# Reading a helical minibinder's interface on a cyclic nucleotide-binding domain protein

Which surface of the target does the binder cover? It is a mostly greasy patch built largely from helices, with polar and charged residues around it. The target is a cyclic nucleotide-binding domain-containing protein from Chloroflexota, and the binder is a 63-residue minibinder. Structures and outcomes here are all computed, not measured, so every statement about binding is a prediction.

Target sequence: MSNQVRVFESSTDGENIAAGHVIFSQGDHGDKMYAVQSGEVDILFNGKVVETVGEGGIFGEMAIIDEAPRSAGAVARTDCKIVPVDQKRFLYMVQNTPFFAISVMRVISQRVRKLDRLSYESEQK

Starting binder, the first template: MMSEEEYEEISEYFKEIVKEATPKEKKYIKKFLETLLSLLEGEDDEPSMLFKKILEEALKKMQ

Co-folded model of the target and the binder:
Amino acid sequence: MSNQVRVFESSTDGENIAAGHVIFSQGDHGDKMYAVQSGEVDILFNGKVVETVGEGGIFGEMAIIDEAPRSAGAVARTDCKIVPVDQKRFLYMVQNTPFFAISVMRVISQRVRKLDRLSYESEQK
Amino acid sequence: MMSEEEYEEISEYFKEIVKEATPKEKKYIKKFLETLLSLLEGEDDEPSMLFKKILEEALKKMQ
Repeated sequence: MSNQVRVFESSTDGENIAAGHVIFSQGDHGDKMYAVQSGEVDILFNGKVVETVGEGGIFGEMAIIDEAPRSAGAVARTDCKIVPVDQKRFLYMVQNTPFFAISVMRVISQRVRKLDRLSYESEQK
Repeated sequence: MMSEEEYEEISEYFKEIVKEATPKEKKYIKKFLETLLSLLEGEDDEPSMLFKKILEEALKKMQ
């Protein structure tokens, strides 16, 4: 299964974000995840870019499962177009495309593993 | 409408993710599954009911 999420290809409510714009910071309060329709978004943990999310990818996914502060920051690397997804929209999408839930769960799993390792390394310094 | 084949395929993907998860990942996977069940609460159409069954089975395997 591709880690790209194709359900957003035809969305008309994408938000244009200029390169360099901070979408959210680590530690912020947030209730949405985002899908990238075009461009690239950098994911930052403790000031360092740890992943770049391109077209078809998602970020901010932890907001769907809890109310904890953002575990990482997100900054537009290029001019990009992103689609906001709150819990209501997430439910709608899963009901119409159940594989979307699989895609989100895979992203959660991969990023938890990555951030856990990076947090351990940060504590050792 | 989700077919029996699609239902089983989705179920196998959830099982695979659970099988490969570290203990810390399982904490968040459990939370994800519980959140989905909560959001689907009160959704009684057949696709939603089938999906809730998949989620419940996945939670049982995380015991």

Three binder helices meet this patch. Helix 1 lies along target residues Pro98, Phe99, Ile102 and Arg106. Helix 2 runs past Ile65, Phe90, Met105 and Arg113. Helix 3 and the loop before it sit near Val94 and Gln95. Each candidate below is compared with the template of the moment, and a candidate that is predicted to be better becomes the next template.

## 1. E43Y

Before I put E43Y on the order sheet, tell me: is it predicted to hurt binding to the target?

Result: No, it is predicted to help, and the swap is carried forward. Binder Glu43, in the loop before helix 3, hydrogen-bonds to target Gln95. Tyr43 loses that bond but packs on both Gln95 and Leu91. A likely reason is that an aromatic ring suits greasy Leu91 better than a charged side chain does.

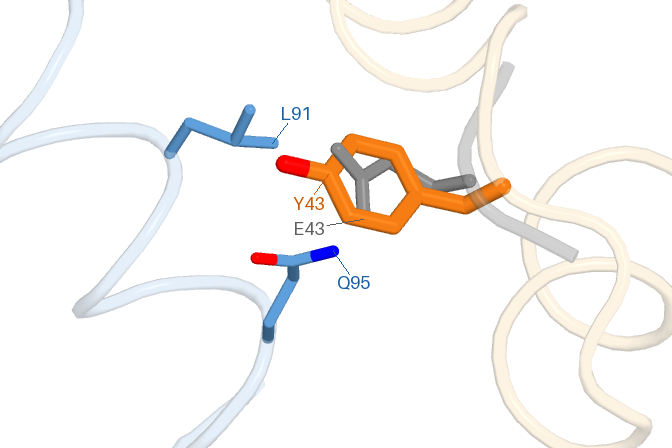
Close-up of E43Y with target residues Leu91 and Gln95; the old side chain is gray, the new one orange and the target blue. Here and below, any dashes link polar atoms that lie close in one sampled model; the description keeps to bonds found in a majority of the models.

## 2. F14L/I29L/L40I

Characterise the predicted effect of F14L/I29L/L40I on binding to the target.

Result: Neutral: predicted binding is about the same, and the template stays. All three swaps exchange one greasy side chain for another. On helix 1, Leu14 keeps Phe14's contacts with target Ile102 and Met105. On helix 2, Leu29 keeps Met105 and adds Ile108, while Ile40 keeps Leu91 but loses Gln95. The preserved greasy character probably explains the small net effect, though individual effects could be cancelling out.

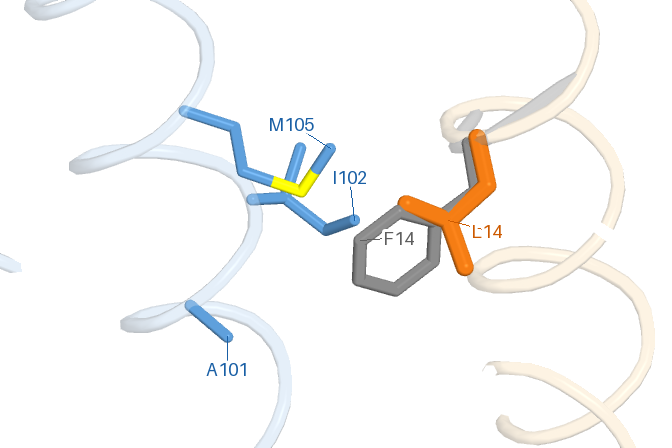
Close-up of F14L with target residues Ala101, Ile102 and Met105.

## 3. Y13L/E25K/L39Q

Could Y13L/E25K/L39Q boost the binder's predicted affinity for the target?

Result: No, it is predicted to reduce binding by a large margin, and the template stays. In the template, Tyr13 on helix 1 packs on target Phe99, Ile102 and Arg106. On helix 2, Glu25 forms a salt bridge with Arg113 and a hydrogen bond to Ser109, and Leu39 packs on Gln87 and Leu91. The candidate's modelled pose is too uncertain to read new contacts. Lys25 would place positive charge near positive Arg113, a plausible problem, but the three swaps cannot be separated here.

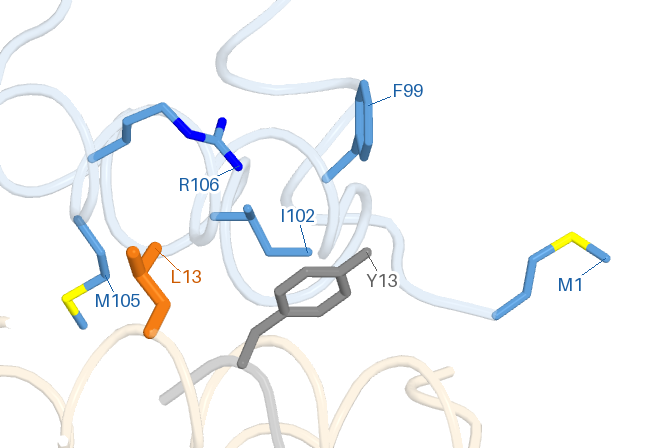
Close-up of Y13L with target residues Met1, Phe99, Ile102, Met105 and Arg106.

## 4. F32W

Does the F32W variant retain less predicted affinity for the target than the template?

Result: Yes, much less is predicted, and the template stays. Phe32, on helix 2, packs against target Ile65, Phe90, Ala101, Val104, Met105 and Ile108. Trp32 keeps all six and adds Ile64, while binder Tyr28 loses Ile65. The contact list alone does not explain so large a drop; the bulkier ring may simply be too big for this site.

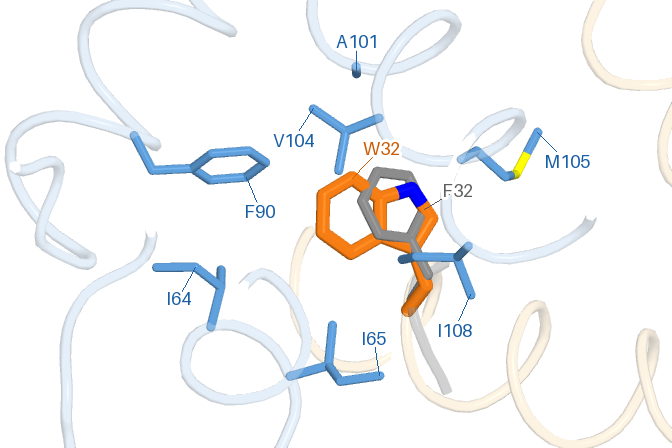
Close-up of F32W with target residues Ile64, Ile65, Phe90, Ala101, Val104, Met105 and Ile108.

## 5. F51H

Predicted gain, loss or no change from F51H?

Result: No change to speak of, and the template stays. Phe51, on helix 3, packs on target Val94 and Pro98; His51 keeps only Val94. Nearby binder residues shift too: Glu6 picks up Pro98 and Phe99, and Phe14 picks up Ala101, while Ile10 loses Ile102 and Leu40 loses Gln95. These gains and losses may roughly balance.

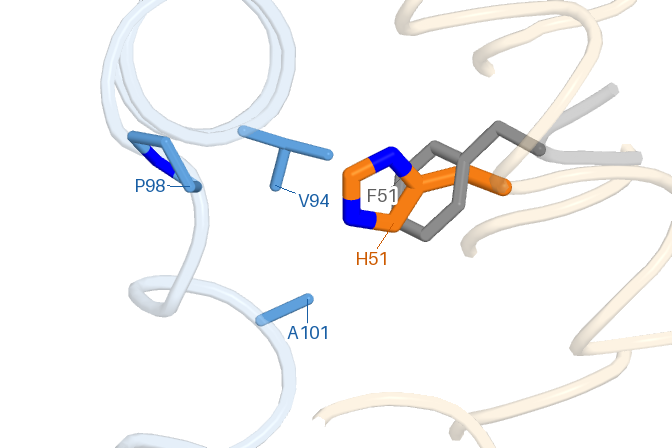
Close-up of F51H with target residues Val94, Pro98 and Ala101.

## 6. E25V

Is the E25V variant predicted to be worse at binding than the template?

Result: Yes, worse, and the template stays. Val25 still packs on target Ser109, Val112 and Arg113, just as Glu25 does, but the salt bridge to Arg113 and the hydrogen bond to Ser109 are gone. Binder Ile17 also loses Arg106. The likely cost is the missing negative charge beside a positive arginine.

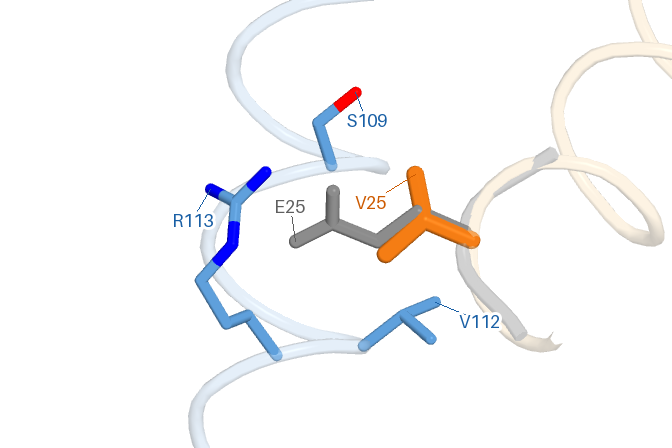
Close-up of E25V with target residues Ser109, Val112 and Arg113.

## 7. E25L

Before I put E25L on the order sheet, tell me: is it predicted to hurt binding to the target?

Result: Yes, predicted binding suffers badly, and the template stays. Leu25 touches the same three target residues as Glu25, again without the salt bridge or hydrogen bond. Elsewhere, binder Glu9 gains a salt bridge with Arg106 and Tyr13 gains Met105 and a hydrogen bond to Ser109, but Ile10 loses Pro98, Tyr13 loses Phe99 and Ile17 loses Met105. As with valine, the lost charge is the probable cause.

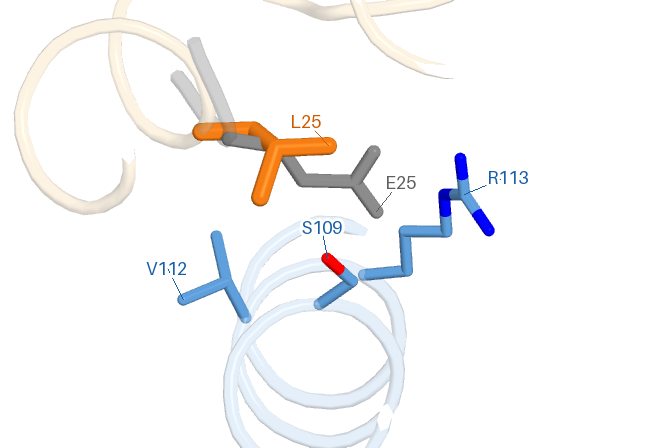
Close-up of E25L with target residues Ser109, Val112 and Arg113.

## 8. F32V

Characterise the predicted effect of F32V on binding to the target.

Result: Unfavourable: predicted binding falls sharply, and the template stays. Phe32's six greasy target neighbours run from Ile65 to Ile108. The model gives no trustworthy position for Val32, so its contacts cannot be listed. Valine is much smaller than phenylalanine and probably leaves this site underfilled.

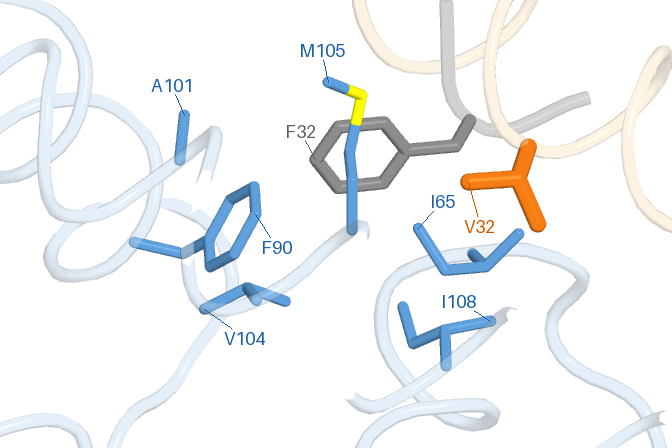
Close-up of F32V with target residues Ile65, Phe90, Ala101, Val104, Met105 and Ile108.

## 9. E25R

Could E25R boost the binder's predicted affinity for the target?

Result: No, a large reduction is predicted, and the template stays. Glu25's salt bridge with target Arg113 depends on opposite charges. Arg25 reverses the binder's charge, so repulsion between two arginines is a reasonable inference. The modelled pose is not dependable enough to show where Arg25 goes.

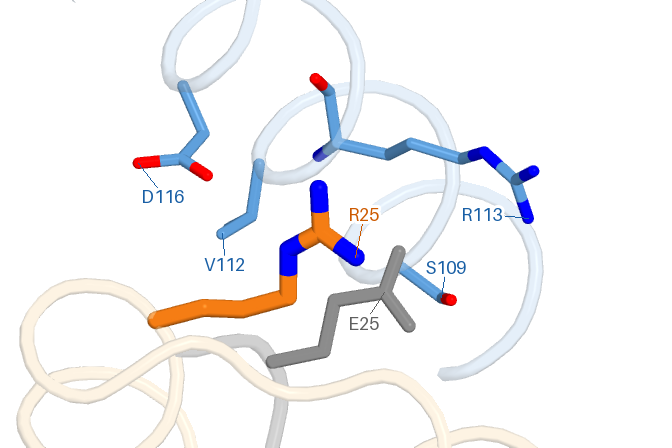
Close-up of E25R with target residues Ser109, Val112, Arg113 and Asp116.

## 10. I10H

Does the I10H variant retain less predicted affinity for the target than the template?

Result: Yes, it is predicted to retain less, and the template stays. Ile10, on helix 1, packs on target Pro98, Phe99 and Ile102. His10 keeps all three and adds a hydrogen bond to the backbone of Phe99, yet binder Glu9 loses Phe99 and Tyr13 loses Arg106. A polar ring may suit these greasy neighbours less well, and the new bond does not make up for it.

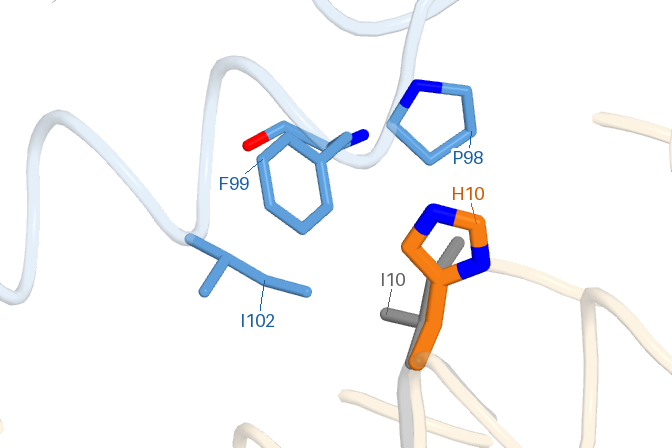
Close-up of I10H with target residues Pro98, Phe99 and Ile102.

## 11. F32L

Predicted gain, loss or no change from F32L?

Result: Loss, and a large one; the template stays. Leu32 keeps target Ile65, Phe90, Met105 and Ile108 but gives up Phe32's contacts with Ala101 and Val104. Binder Tyr13 also loses Arg106, and Ile29 loses Met105. Leucine is greasy but smaller than phenylalanine, so it probably fills the site less completely.

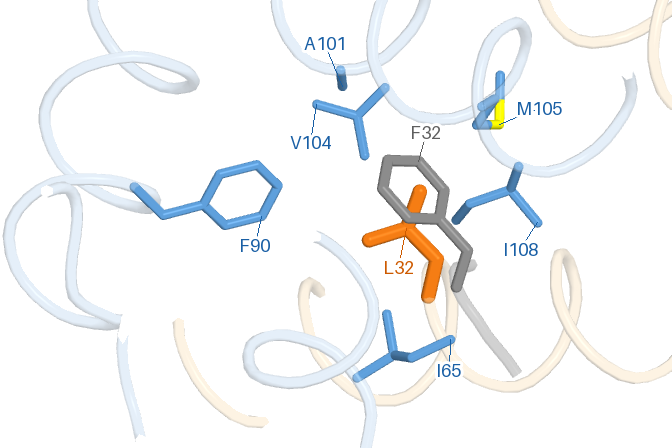
Close-up of F32L with target residues Ile65, Phe90, Ala101, Val104, Met105 and Ile108.

## 12. E25Y

Is the E25Y variant predicted to be worse at binding than the template?

Result: Yes, far worse, and the template stays. Glu25 pairs with target Arg113 and hydrogen-bonds to Ser109. Tyr25 has no negative charge to offer Arg113, which is the likeliest reason for the drop. Its own pose is too uncertain to describe any replacement contacts.

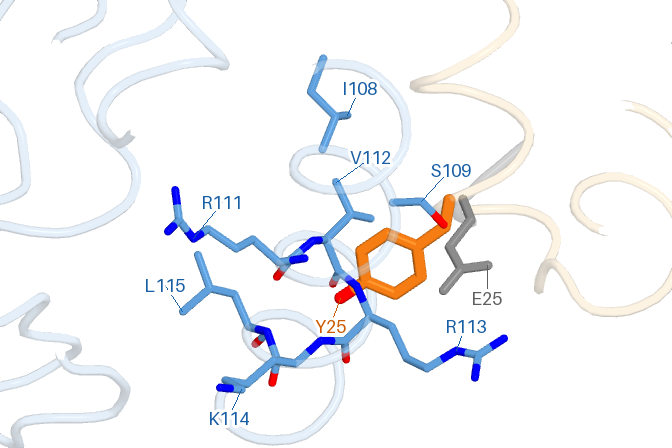
Close-up of E25Y, with the variant laid onto the earlier design's pose, and target residues Ile108, Ser109, Arg111, Val112, Arg113, Lys114 and Leu115.

## 13. Y13Q

Before I put Y13Q on the order sheet, tell me: is it predicted to hurt binding to the target?

Result: No, it is predicted to help, and the swap joins the template. Tyr13 packs on target Phe99, Ile102 and Arg106. Gln13 gives up Phe99, keeps Ile102 and hydrogen-bonds to Arg106. A polar side chain probably suits the charged arginine, enough to outweigh the smaller packing area.

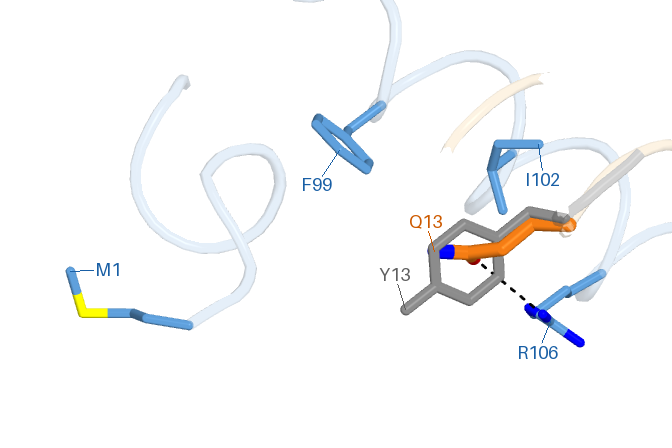
Close-up of Y13Q with target residues Met1, Phe99, Ile102 and Arg106.

## 14. Y28F/F32V/Y43F

Characterise the predicted effect of Y28F/F32V/Y43F on binding to the target.

Result: Unfavourable: a large loss is predicted, and the template stays. Val32 keeps only target Ile65 and Met105 of Phe32's six neighbours. Phe28 keeps Met62 and Val112 but loses Ile65, while Phe43 keeps Leu91 and Gln95. Binder Glu6 gains Phe99, and Thr35 gains a hydrogen bond to the backbone of Ile65. F32V alone was already predicted to be far worse, so it probably contributes here; the shares of the other two swaps are unknown.

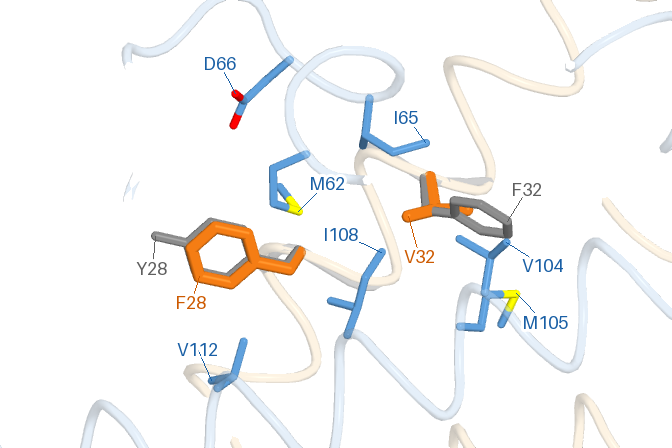
Close-up of F32V and Y28F with target residues Met62, Ile65, Asp66, Val104, Met105, Ile108 and Val112.

## 15. M2V/K31G/L36N

Could M2V/K31G/L36N boost the binder's predicted affinity for the target?

Result: No, it is predicted to weaken binding greatly, and the template stays. Near the binder's start, Val2 keeps target Pro98 but loses Phe99. On helix 2, Gly31 hardly reaches Ile65, and Asn36 makes little contact with Phe90 and Val94, where Leu36 packed. Gains by Thr35, to the backbone of Ile65, and by Phe51, on Ala101, do not compensate. Lost greasy packing is the likely theme, but no single swap can be blamed.

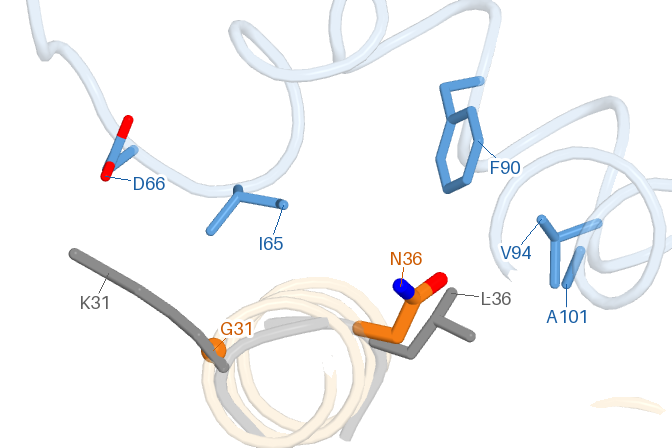
Close-up of L36N and K31G with target residues Ile65, Asp66, Phe90, Val94 and Ala101.

## 16. V18I/P47V/F51M

Does the V18I/P47V/F51M variant retain less predicted affinity for the target than the template?

Result: No, it is predicted to hold more, and all three swaps are carried forward. On helix 3, Val47 packs on target Gln95, which Pro47 did not touch, while Met51 keeps Val94 but drops Pro98. Position 18, on helix 1, has no steady target contact before or after. Binder Glu6 gains Phe99, Leu39 gains Phe90 and Ser48 gains a hydrogen bond to Gln95, while Leu40 loses Gln95. The contacts do not show which swap matters most.

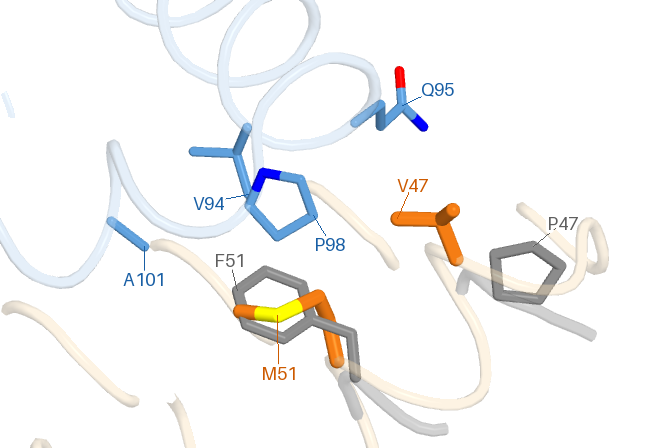
Close-up of F51M and P47V with target residues Val94, Gln95, Pro98 and Ala101.

## The overall best

Which design comes out ahead? It is the last template, carrying E43Y, Y13Q and V18I/P47V/F51M, and it is predicted to bind far better than the start.

Final binder: MMSEEEYEEISEQFKEIIKEATPKEKKYIKKFLETLLSLLEGYDDEVSMLMKKILEEALKKMQ

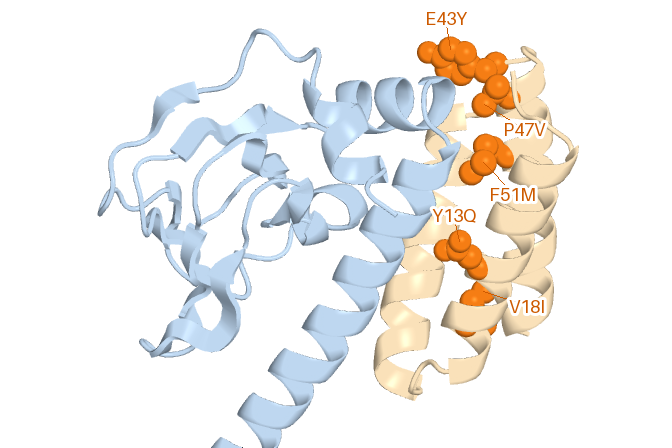
The whole final complex, with the target pale blue, the binder pale orange and the side chains that differ from the start shown as orange spheres.

## What does this target want from a binder?

The predictions favor a phenylalanine at binder position 32, facing target Ile65, Phe90, Ala101, Val104, Met105 and Ile108. Tryptophan, leucine and valine were each predicted to be far worse there, so both larger and smaller side chains are best avoided.

They also favor a glutamate at position 25, opposite target Arg113 and Ser109. Valine, leucine, tyrosine and arginine all lost ground, and lysine did so within a group. Keep the negative charge, and avoid a positive one.

On helix 1, isoleucine at position 10 suits Pro98, Phe99 and Ile102 better than histidine does, and glutamine at position 13 suits Arg106 better than tyrosine. Near Leu91 and Gln95, tyrosine at position 43 is favored over glutamate. Greasy contacts from Leu36 and Leu39 look worth keeping, though their polar replacements were tried only in groups.

Some positions seem more forgiving. Position 51 accepted histidine with little change, and methionine there came within a favorable group. Positions 14, 29 and 40 tolerated a joint exchange among greasy residues. In short, the predictions favor well-fitted greasy packing at the center and matched charge or polarity beside the arginines.